The target was YwpF, an uncharacterized protein from Bacillus subtilis. The site lay mainly across its β-strands, with a neighbouring loop and helical stretches at the margins, and mixed polar and charged side chains with a few hydrophobic ones.

Target sequence: MKTFKLVDLNVERVDKEEQSIEQFPLIDGLIINKEDGENHWLIEALVQKEHLSFFEQLQNSQSEAKVFVTITKKSNRPAQLTAAVKNIVKLEESIQVLLYGQMVTRKQQGTETILESLVKEGYTGTKLIEAFKQKL

The starting binder was an antibody Fv: VH: QVQLVQSGAEVKKPGASVKVSCKASGYTFTDRDINWMRQAPGQGLEWMGWIRPKNGETTYADKFQGRVTFTLDTSISTAYMELSRLRSDDTAVYYCARAWPVGDITILAKWGQGTLVTVSS VL: DVVMTQSPLSLPVTLGQPASISCRSSQSLGDFFGVAALHWYLQKPGQSPQLLIYLGSNRAWGVPDRFSGSGSGTDFTLKISRVEAEDVGVYYCMQGREEPFTFGQGTKLEIK

Predicted starting complex, target first:
Amino acid sequence: MKTFKLVDLNVERVDKEEQSIEQFPLIDGLIINKEDGENHWLIEALVQKEHLSFFEQLQNSQSEAKVFVTITKKSNRPAQLTAAVKNIVKLEESIQVLLYGQMVTRKQQGTETILESLVKEGYTGTKLIEAFKQKL
Amino acid sequence: QVQLVQSGAEVKKPGASVKVSCKASGYTFTDRDINWMRQAPGQGLEWMGWIRPKNGETTYADKFQGRVTFTLDTSISTAYMELSRLRSDDTAVYYCARAWPVGDITILAKWGQGTLVTVSS
Amino acid sequence: DVVMTQSPLSLPVTLGQPASISCRSSQSLGDFFGVAALHWYLQKPGQSPQLLIYLGSNRAWGVPDRFSGSGSGTDFTLKISRVEAEDVGVYYCMQGREEPFTFGQGTKLEIK
């Protein structure tokens, strides 16, 4: 398992055809790569107690949601997961929320676009293959 | 259901000011930034800036700095855009939109119906 | 400022046929491995813009699956697998990473 600092958390909610993405200011956070060959990740988020009802409703739905995480530095590009709330621990002025899910891999997205771009730039044969491998 | 309802069309003379309202419903008003855009007739979309209802913070695009002001009335869940010293090339439809943040990325998710402002002599 | 360049600017399409719209940004909006700060909107005649695709490839709620977004870096594509009459309007790409947030010029889709 590898553990990283979680610095931003956004969670999608879909409620009767109304879609929204909620941002949760973090008191503290960790994200853990399970390294189980199935791309499972665990999210531990410490947030203000005012967010309890949101996470309880999400937990009670037992549905997975789109989750967006920023790892290590706030300047890093967010990653996307599909995850569910597994546990909520109530503390004195905060809550600790445990989410579990899978990271959406980006390699399928944009693969065709990369090849099209390289072909337009004139790459062919083995040069095309090597240029494509470098973009992965 | 999330809705953003804007004030009605306005006709103004050059040099005047206009104030467009954007009333929000269906969500907690202080939870989302309101962005303002405009679209001149037959033209594309132009971002003017945003206001954060939680704390009143604003950002204005440089082109509008000094002429535009965003304000709020949180008691009625309403944002306002005031544009001063109007010129004929300010004739446009003005839109408000509710943002979704993902990290530092902004998504303009729900738009108001638009407010036509016509500036003519 | 990040310049967004769409092509084509006019797109006449036969009903039921596919359509493709390109958007190019002057700066990278995301690498191959993360979400893209690139969104697609449809403005139907007489209406305000509506969100179709966000973060490069996510469909907004209620958007039919005949719409798909792809791309990374500076090159992005919106595809419609089978154009329907209700798809008529102007399509805009938008970047939401760097202020000022900027839009492409628009692509007017019409049924020929």

All structures and outcomes here were computed rather than measured, so real binding may differ. Binder residues carry H: or L: for the heavy or light chain, target residues have no prefix, and numbering is sequential along each chain. Each round was made from, and compared with, the best design so far, called the template.

Round 1 tried H:Pro101→Tyr + L:Val35→Gln. The CDR-H3 proline had touched Gln23 and made a backbone hydrogen bond to Asn10. The CDR-L1 valine had rested against Phe68, Pro78 and Gln80, pairing backbones with Pro78. The modelled interface deteriorated sharply. No reliable bound arrangement emerged, so neither replacement could be singled out.

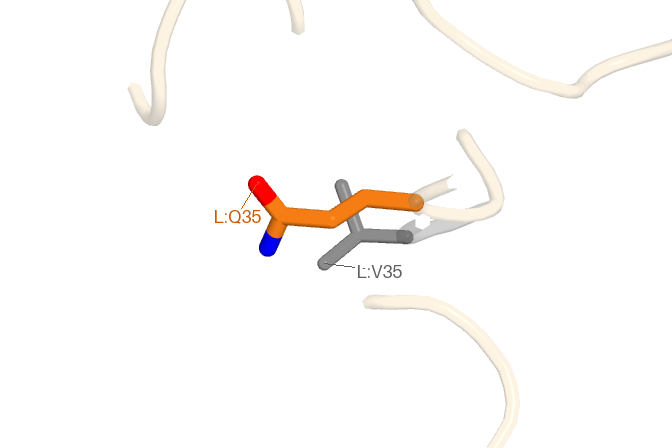
L:Val35→Gln with the old binder overlaid on the new pose, old side chain gray and new orange; target residues, elsewhere blue, are too distant to appear. Here and below, any dashes link polar atoms that lie close in one sampled model; the description keeps to bonds found in a majority of the models.

Round 2 combined L:Gly30→Glu + L:Phe32→Tyr in CDR-L1, where glycine had grazed Arg77 and phenylalanine had lain against Arg106 and Lys107. The variant was predicted to bind far worse. It could not be placed confidently on the target, leaving the cause unresolved.

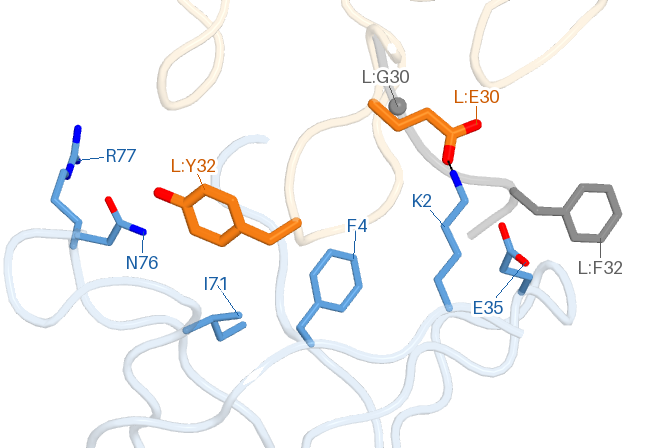
L:Gly30→Glu + L:Phe32→Tyr, overlaid on the new pose near Ile71, Asn76 and Arg77.

Round 3 made L:Leu55→Ile at a CDR-L2 contact with Phe68. The modelled interface deteriorated. Isoleucine still met Phe68, but CDR-H3 lost backbone hydrogen bonds to Asp8 and Asn10. Branching closer to the backbone may have altered how the binder sat.

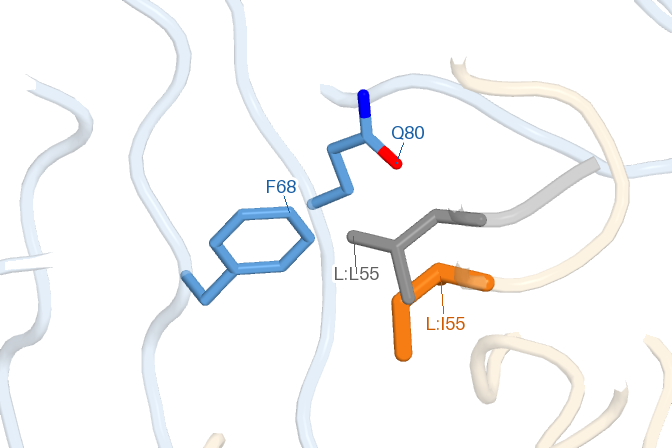
L:Leu55→Ile beside Phe68 and Gln80.

In round 4, H:Trp100→Ala removed a CDR-H3 ring that had covered Gln19, Ser20 and Ile21. This was predicted to diminish binding. Alanine made no lasting contact, suggesting that this strand needed a broad side chain lying along it.

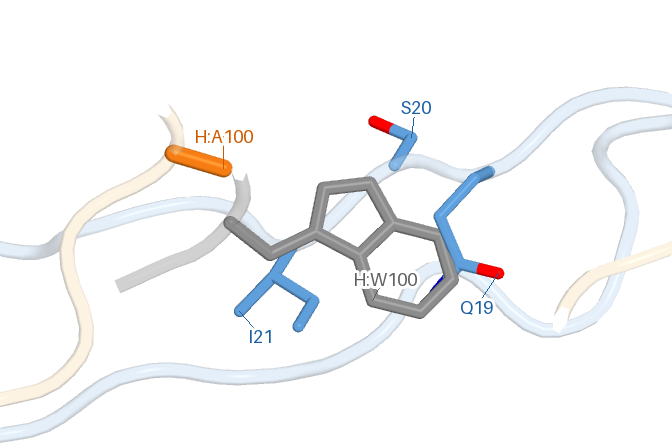
H:Trp100→Ala beside Gln19, Ser20 and Ile21.

Round 5 tested L:Phe33→Glu, at a CDR-L1 position that had only brushed Arg106. Predicted binding hardly changed, and the template stayed. Glutamate just reached Lys107, probably too marginally for its opposite charge to help.

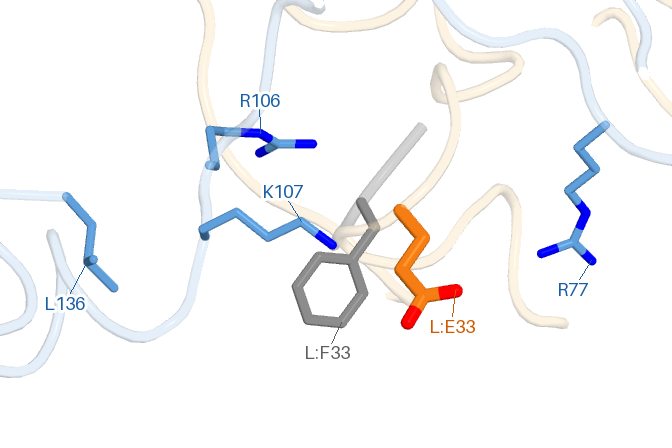
L:Phe33→Glu near Arg77, Arg106 and Lys107.

Round 6 paired H:Arg32→Val + H:Trp100→Ser. The CDR-H1 arginine had formed a salt bridge with Glu22 and a hydrogen bond to the Ile21 backbone, on the strand the tryptophan covered. By the model, the variant was less likely to bind. Valine held no steady contact and serine only skimmed Ile21. Given round 4, losing the tryptophan might alone have explained this.

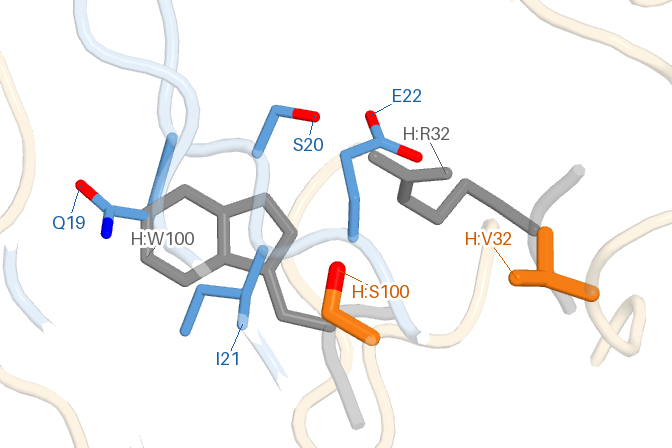
H:Arg32→Val + H:Trp100→Ser along Gln19 to Glu22.

Round 7 introduced L:Phe32→Gly + L:Gly34→Asp. The phenylalanine had contacted Arg106 and Lys107, and the glycine backbone had bonded to Arg106. Predicted binding stayed about level, and neither replacement was kept. The pose shifted: L:Gly32 made a backbone bond to Thr105, while L:Asp34 met Arg77 and formed a salt bridge with Lys133. These gains may have offset bonds lost at Asp8 and Asn10.

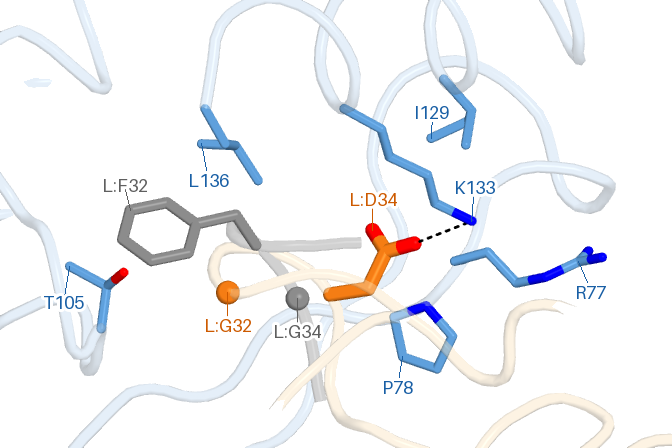
L:Phe32→Gly + L:Gly34→Asp, overlaid on the new pose near Arg77, Thr105 and Lys133.

In round 8, L:Ser57→Leu enlarged a CDR-L2 residue in faint contact with Gln109. The modelled interface was about as good, and serine stayed. Leucine leaned on Arg106 while L:Tyr54 lost its bond to Glu12, possibly an even trade.

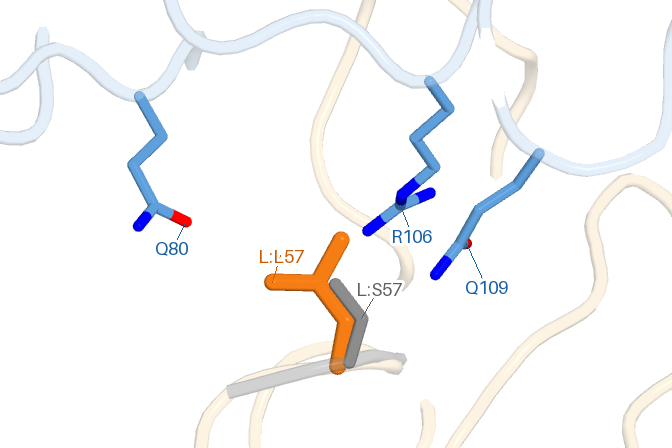
L:Ser57→Leu near Gln80, Arg106 and Gln109.

Round 9 tried H:Arg32→Phe, replacing the arginine that had bonded to Ile21 and Glu22. The modelled interface improved, and this became the template. Phenylalanine settled against Ser20, and L:Trp61 gained a hydrogen bond to the Glu17 backbone. A ring apparently suited this position better than the salt-bridging arginine.

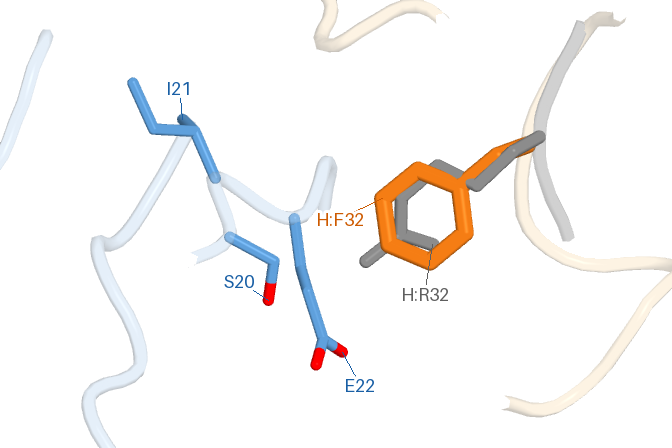
H:Arg32→Phe beside Ser20, Ile21 and Glu22.

Round 10 tested L:Phe32→Asp + L:Arg97→Leu. The phenylalanine had rested on Lys107, and the CDR-L3 arginine against Arg77. The pair was predicted to boost binding slightly and was carried forward. Aspartate only grazed Thr105, Arg106 and Ile114, while leucine kept the Arg77 contact. Removing repulsion between two arginines plausibly helped, though neither replacement was tested alone.

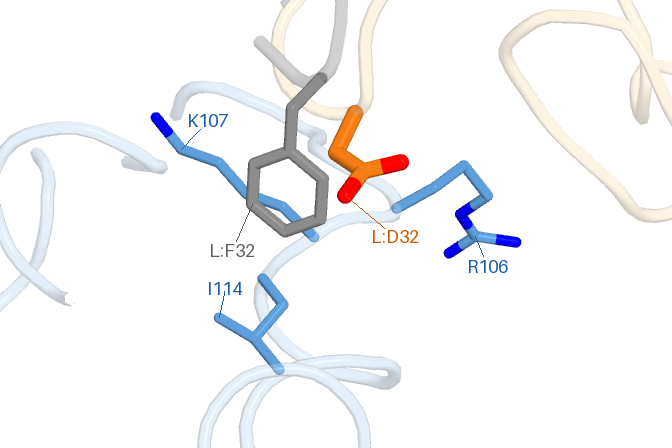
L:Phe32→Asp near Arg106, Lys107 and Ile114.

Round 11 changed CDR-H3 with H:Pro101→Lys + H:Asp104→Ile. The proline backbone had bonded to Asn10, and the aspartate had formed a salt bridge with Arg77. The variant was predicted to bind better and became the template. Lysine kept the backbone bond and isoleucine packed against Ser75, although H:Phe32 and L:Leu97 eased away from Ser20 and Arg77. The contacts did not clearly explain the gain.

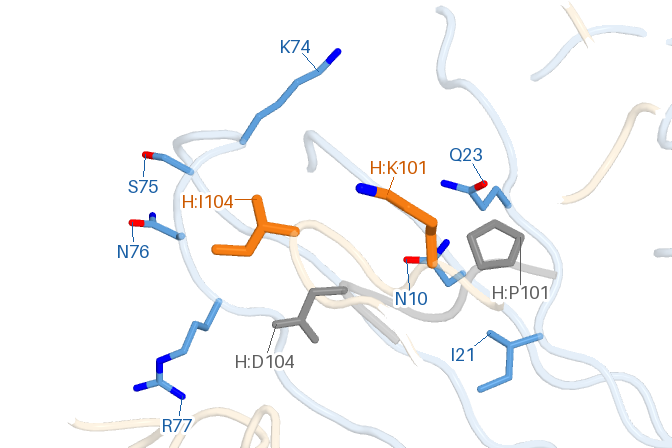
H:Pro101→Lys + H:Asp104→Ile near Asn10, Gln23, Ser75 and Arg77.

Round 12 made L:Phe33→Asn + L:Ala36→Ser, at CDR-L1 positions that had both lightly touched Arg106. Predicted binding was much the same, so the template stood. Both new residues stayed peripheral, and a new salt bridge between L:Asp32 and Arg106 brought no evident net benefit.

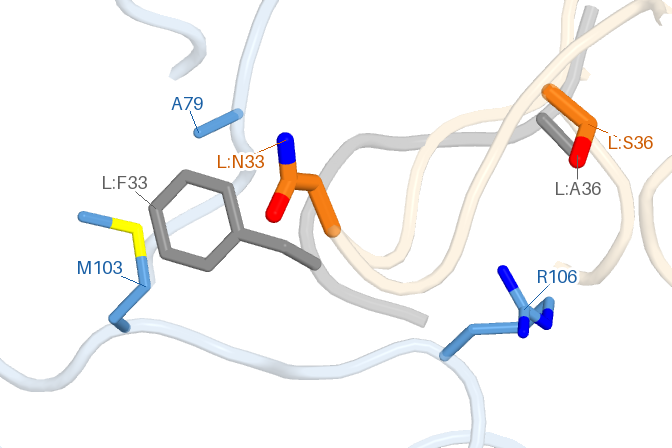
L:Phe33→Asn + L:Ala36→Ser near Ala79, Met103 and Arg106.

In round 13, H:Phe32→Tyr added a hydroxyl to a ring by then loosely touching Ser20, Ile21 and Glu22. The modelled interface held steady, and phenylalanine was retained. Tyrosine hydrogen-bonded to Glu22, but such a bond may gain little when it merely replaces bonds to water.

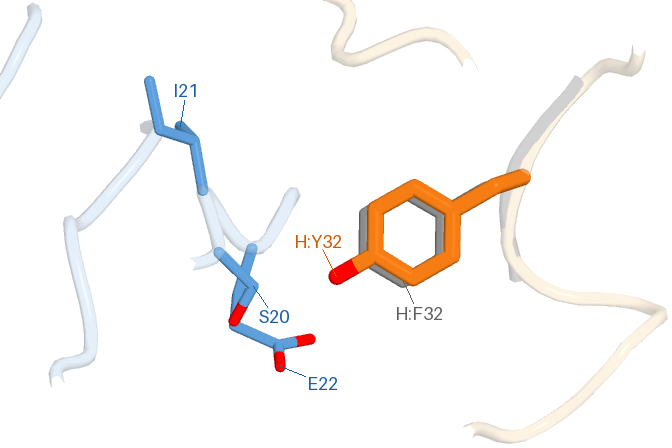
H:Phe32→Tyr beside Ser20, Ile21 and Glu22.

Round 14 combined L:Tyr54→Asn + L:Ala60→Leu. The framework tyrosine had hydrogen-bonded to Glu12, Gln19 and Lys66 while lying on Ile21, and the CDR-L2 alanine had brushed Gln19. Binding became far less likely, by the model. Leucine packed against Gln19, but asparagine kept only a faint touch on Ile21. It was probably too short to sustain the tyrosine's network, although the leucine may also have contributed.

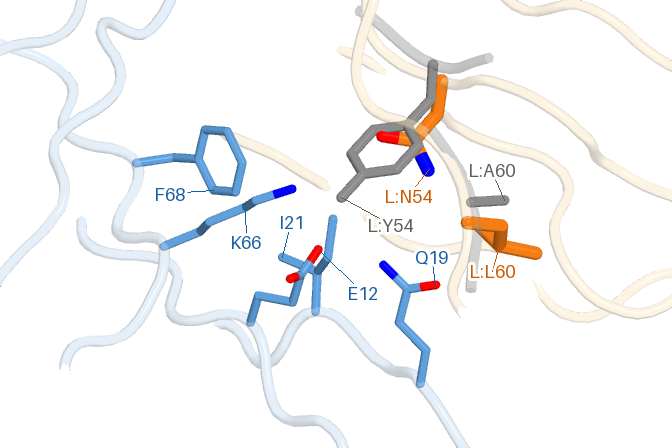
L:Tyr54→Asn + L:Ala60→Leu among Glu12, Gln19, Ile21 and Lys66.

Round 15 tried L:Arg59→Asn in CDR-L2, where arginine had skimmed Gln19 and Lys66. Predicted binding scarcely moved, and the replacement was not kept. Asparagine made the same light contacts, suggesting that this side chain contributed little.

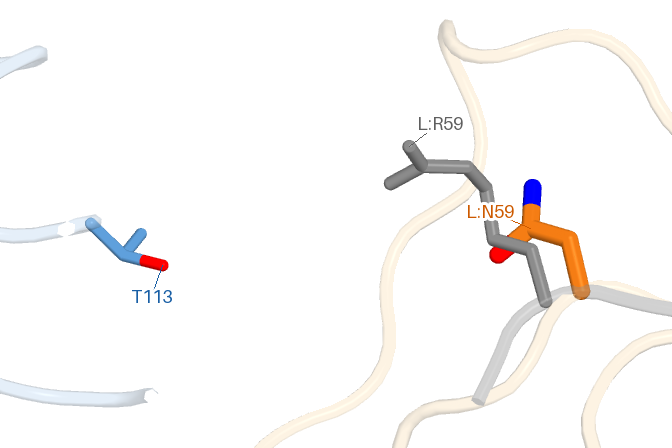
L:Arg59→Asn near Thr113.

Round 16 paired L:Val35→Trp + L:Trp61→Arg. The valine had sat against Phe68 and Pro78. The CDR-L2 tryptophan had covered Val14, Glu17 and Gln19, hydrogen-bonding to the latter two. The modelled interface deteriorated greatly. Yet L:Trp35 reached Phe68, Ala79, Gln80 and Val104, and L:Arg61 lay along Glu17 to Gln19 and bonded to the Lys16 backbone. Lost hydrophobic packing at Pro78 and Val14 may have outweighed these contacts, but the two effects could not be separated.

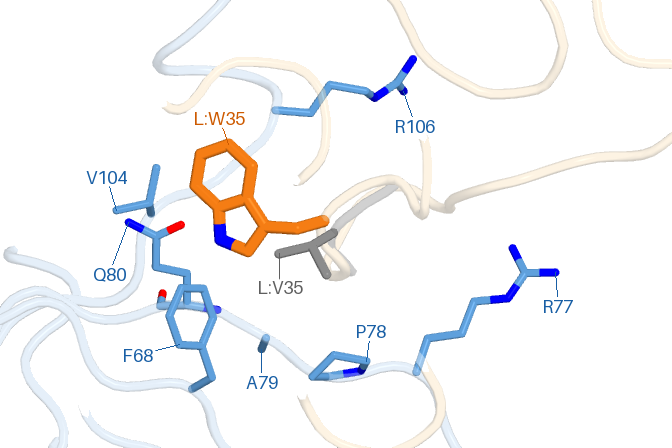
L:Val35→Trp among Phe68, Pro78, Ala79, Gln80 and Val104.

Round 17 tested H:Phe32→Tyr + H:Lys101→Thr. The ring had grazed Ser20 to Glu22, and the lysine backbone had bonded to Asn10. The variant was predicted to bind about equally well and was not adopted. Tyrosine remained in light contact, while threonine kept the Asn10 bond and touched Gln23. Lysine's charge therefore seemed dispensable.

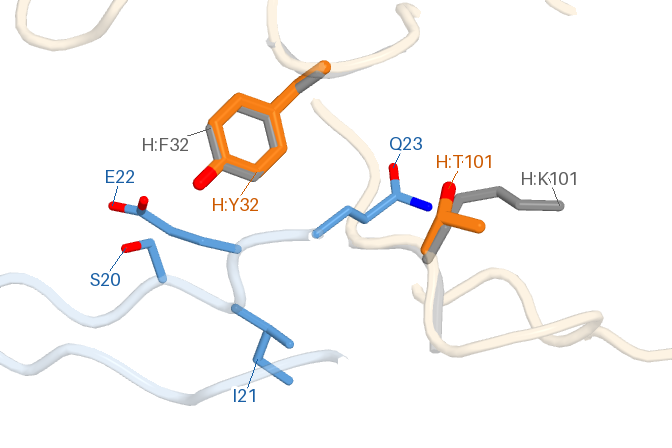
H:Phe32→Tyr + H:Lys101→Thr along Ser20 to Gln23.

The best design overall was the template from round 11, carrying H:Arg32→Phe + H:Pro101→Lys + H:Asp104→Ile + L:Phe32→Asp + L:Arg97→Leu. It was predicted to bind far better than the start, with a confidently modelled interface.

Its sequence: VH: QVQLVQSGAEVKKPGASVKVSCKASGYTFTDFDINWMRQAPGQGLEWMGWIRPKNGETTYADKFQGRVTFTLDTSISTAYMELSRLRSDDTAVYYCARAWKVGIITILAKWGQGTLVTVSS VL: DVVMTQSPLSLPVTLGQPASISCRSSQSLGDDFGVAALHWYLQKPGQSPQLLIYLGSNRAWGVPDRFSGSGSGTDFTLKISRVEAEDVGVYYCMQGLEEPFTFGQGTKLEIK

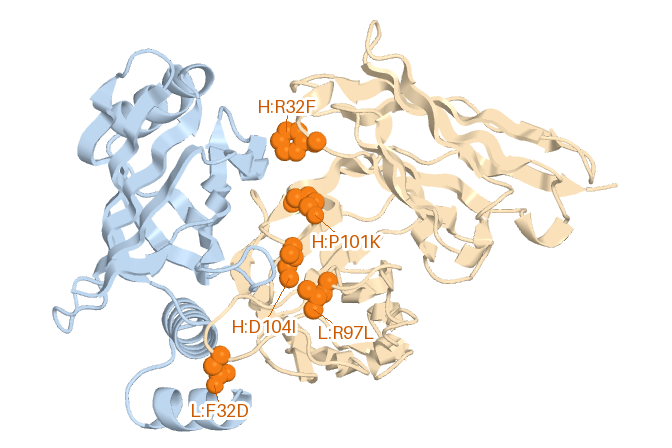
The final complex, target pale blue and binder pale orange, with side chains that differ from the start as orange spheres.

Taken together, the predictions favored large aromatic side chains along the target's Glu17 to Ile21 stretch: H:Trp100 for broad packing, L:Trp61 reaching Val14, and L:Tyr54 bonding to Glu12, Gln19 and Lys66. Around Phe68 and Pro78 they favored modest aliphatic residues, L:Val35 and L:Leu55, alongside the untested H:Val102 and H:Ile105. Of these positions, only H:Trp100 and L:Leu55 were probed singly. CDR-H3 held Asn10 through its backbone, with either lysine or threonine serving at H:101.

The predictions also favored phenylalanine or tyrosine at H:32 and, on evidence from paired replacements, uncharged hydrophobic residues at H:104 and L:97, near Ser75 and Arg77. L:33, L:57 and L:59 tolerated the changes tried. The things to avoid, by the model, were shrinking H:Trp100, putting isoleucine at L:55 and, less certainly, replacing L:Tyr54, L:Trp61 or L:Val35, or combining glutamate at L:30 with tyrosine at L:32.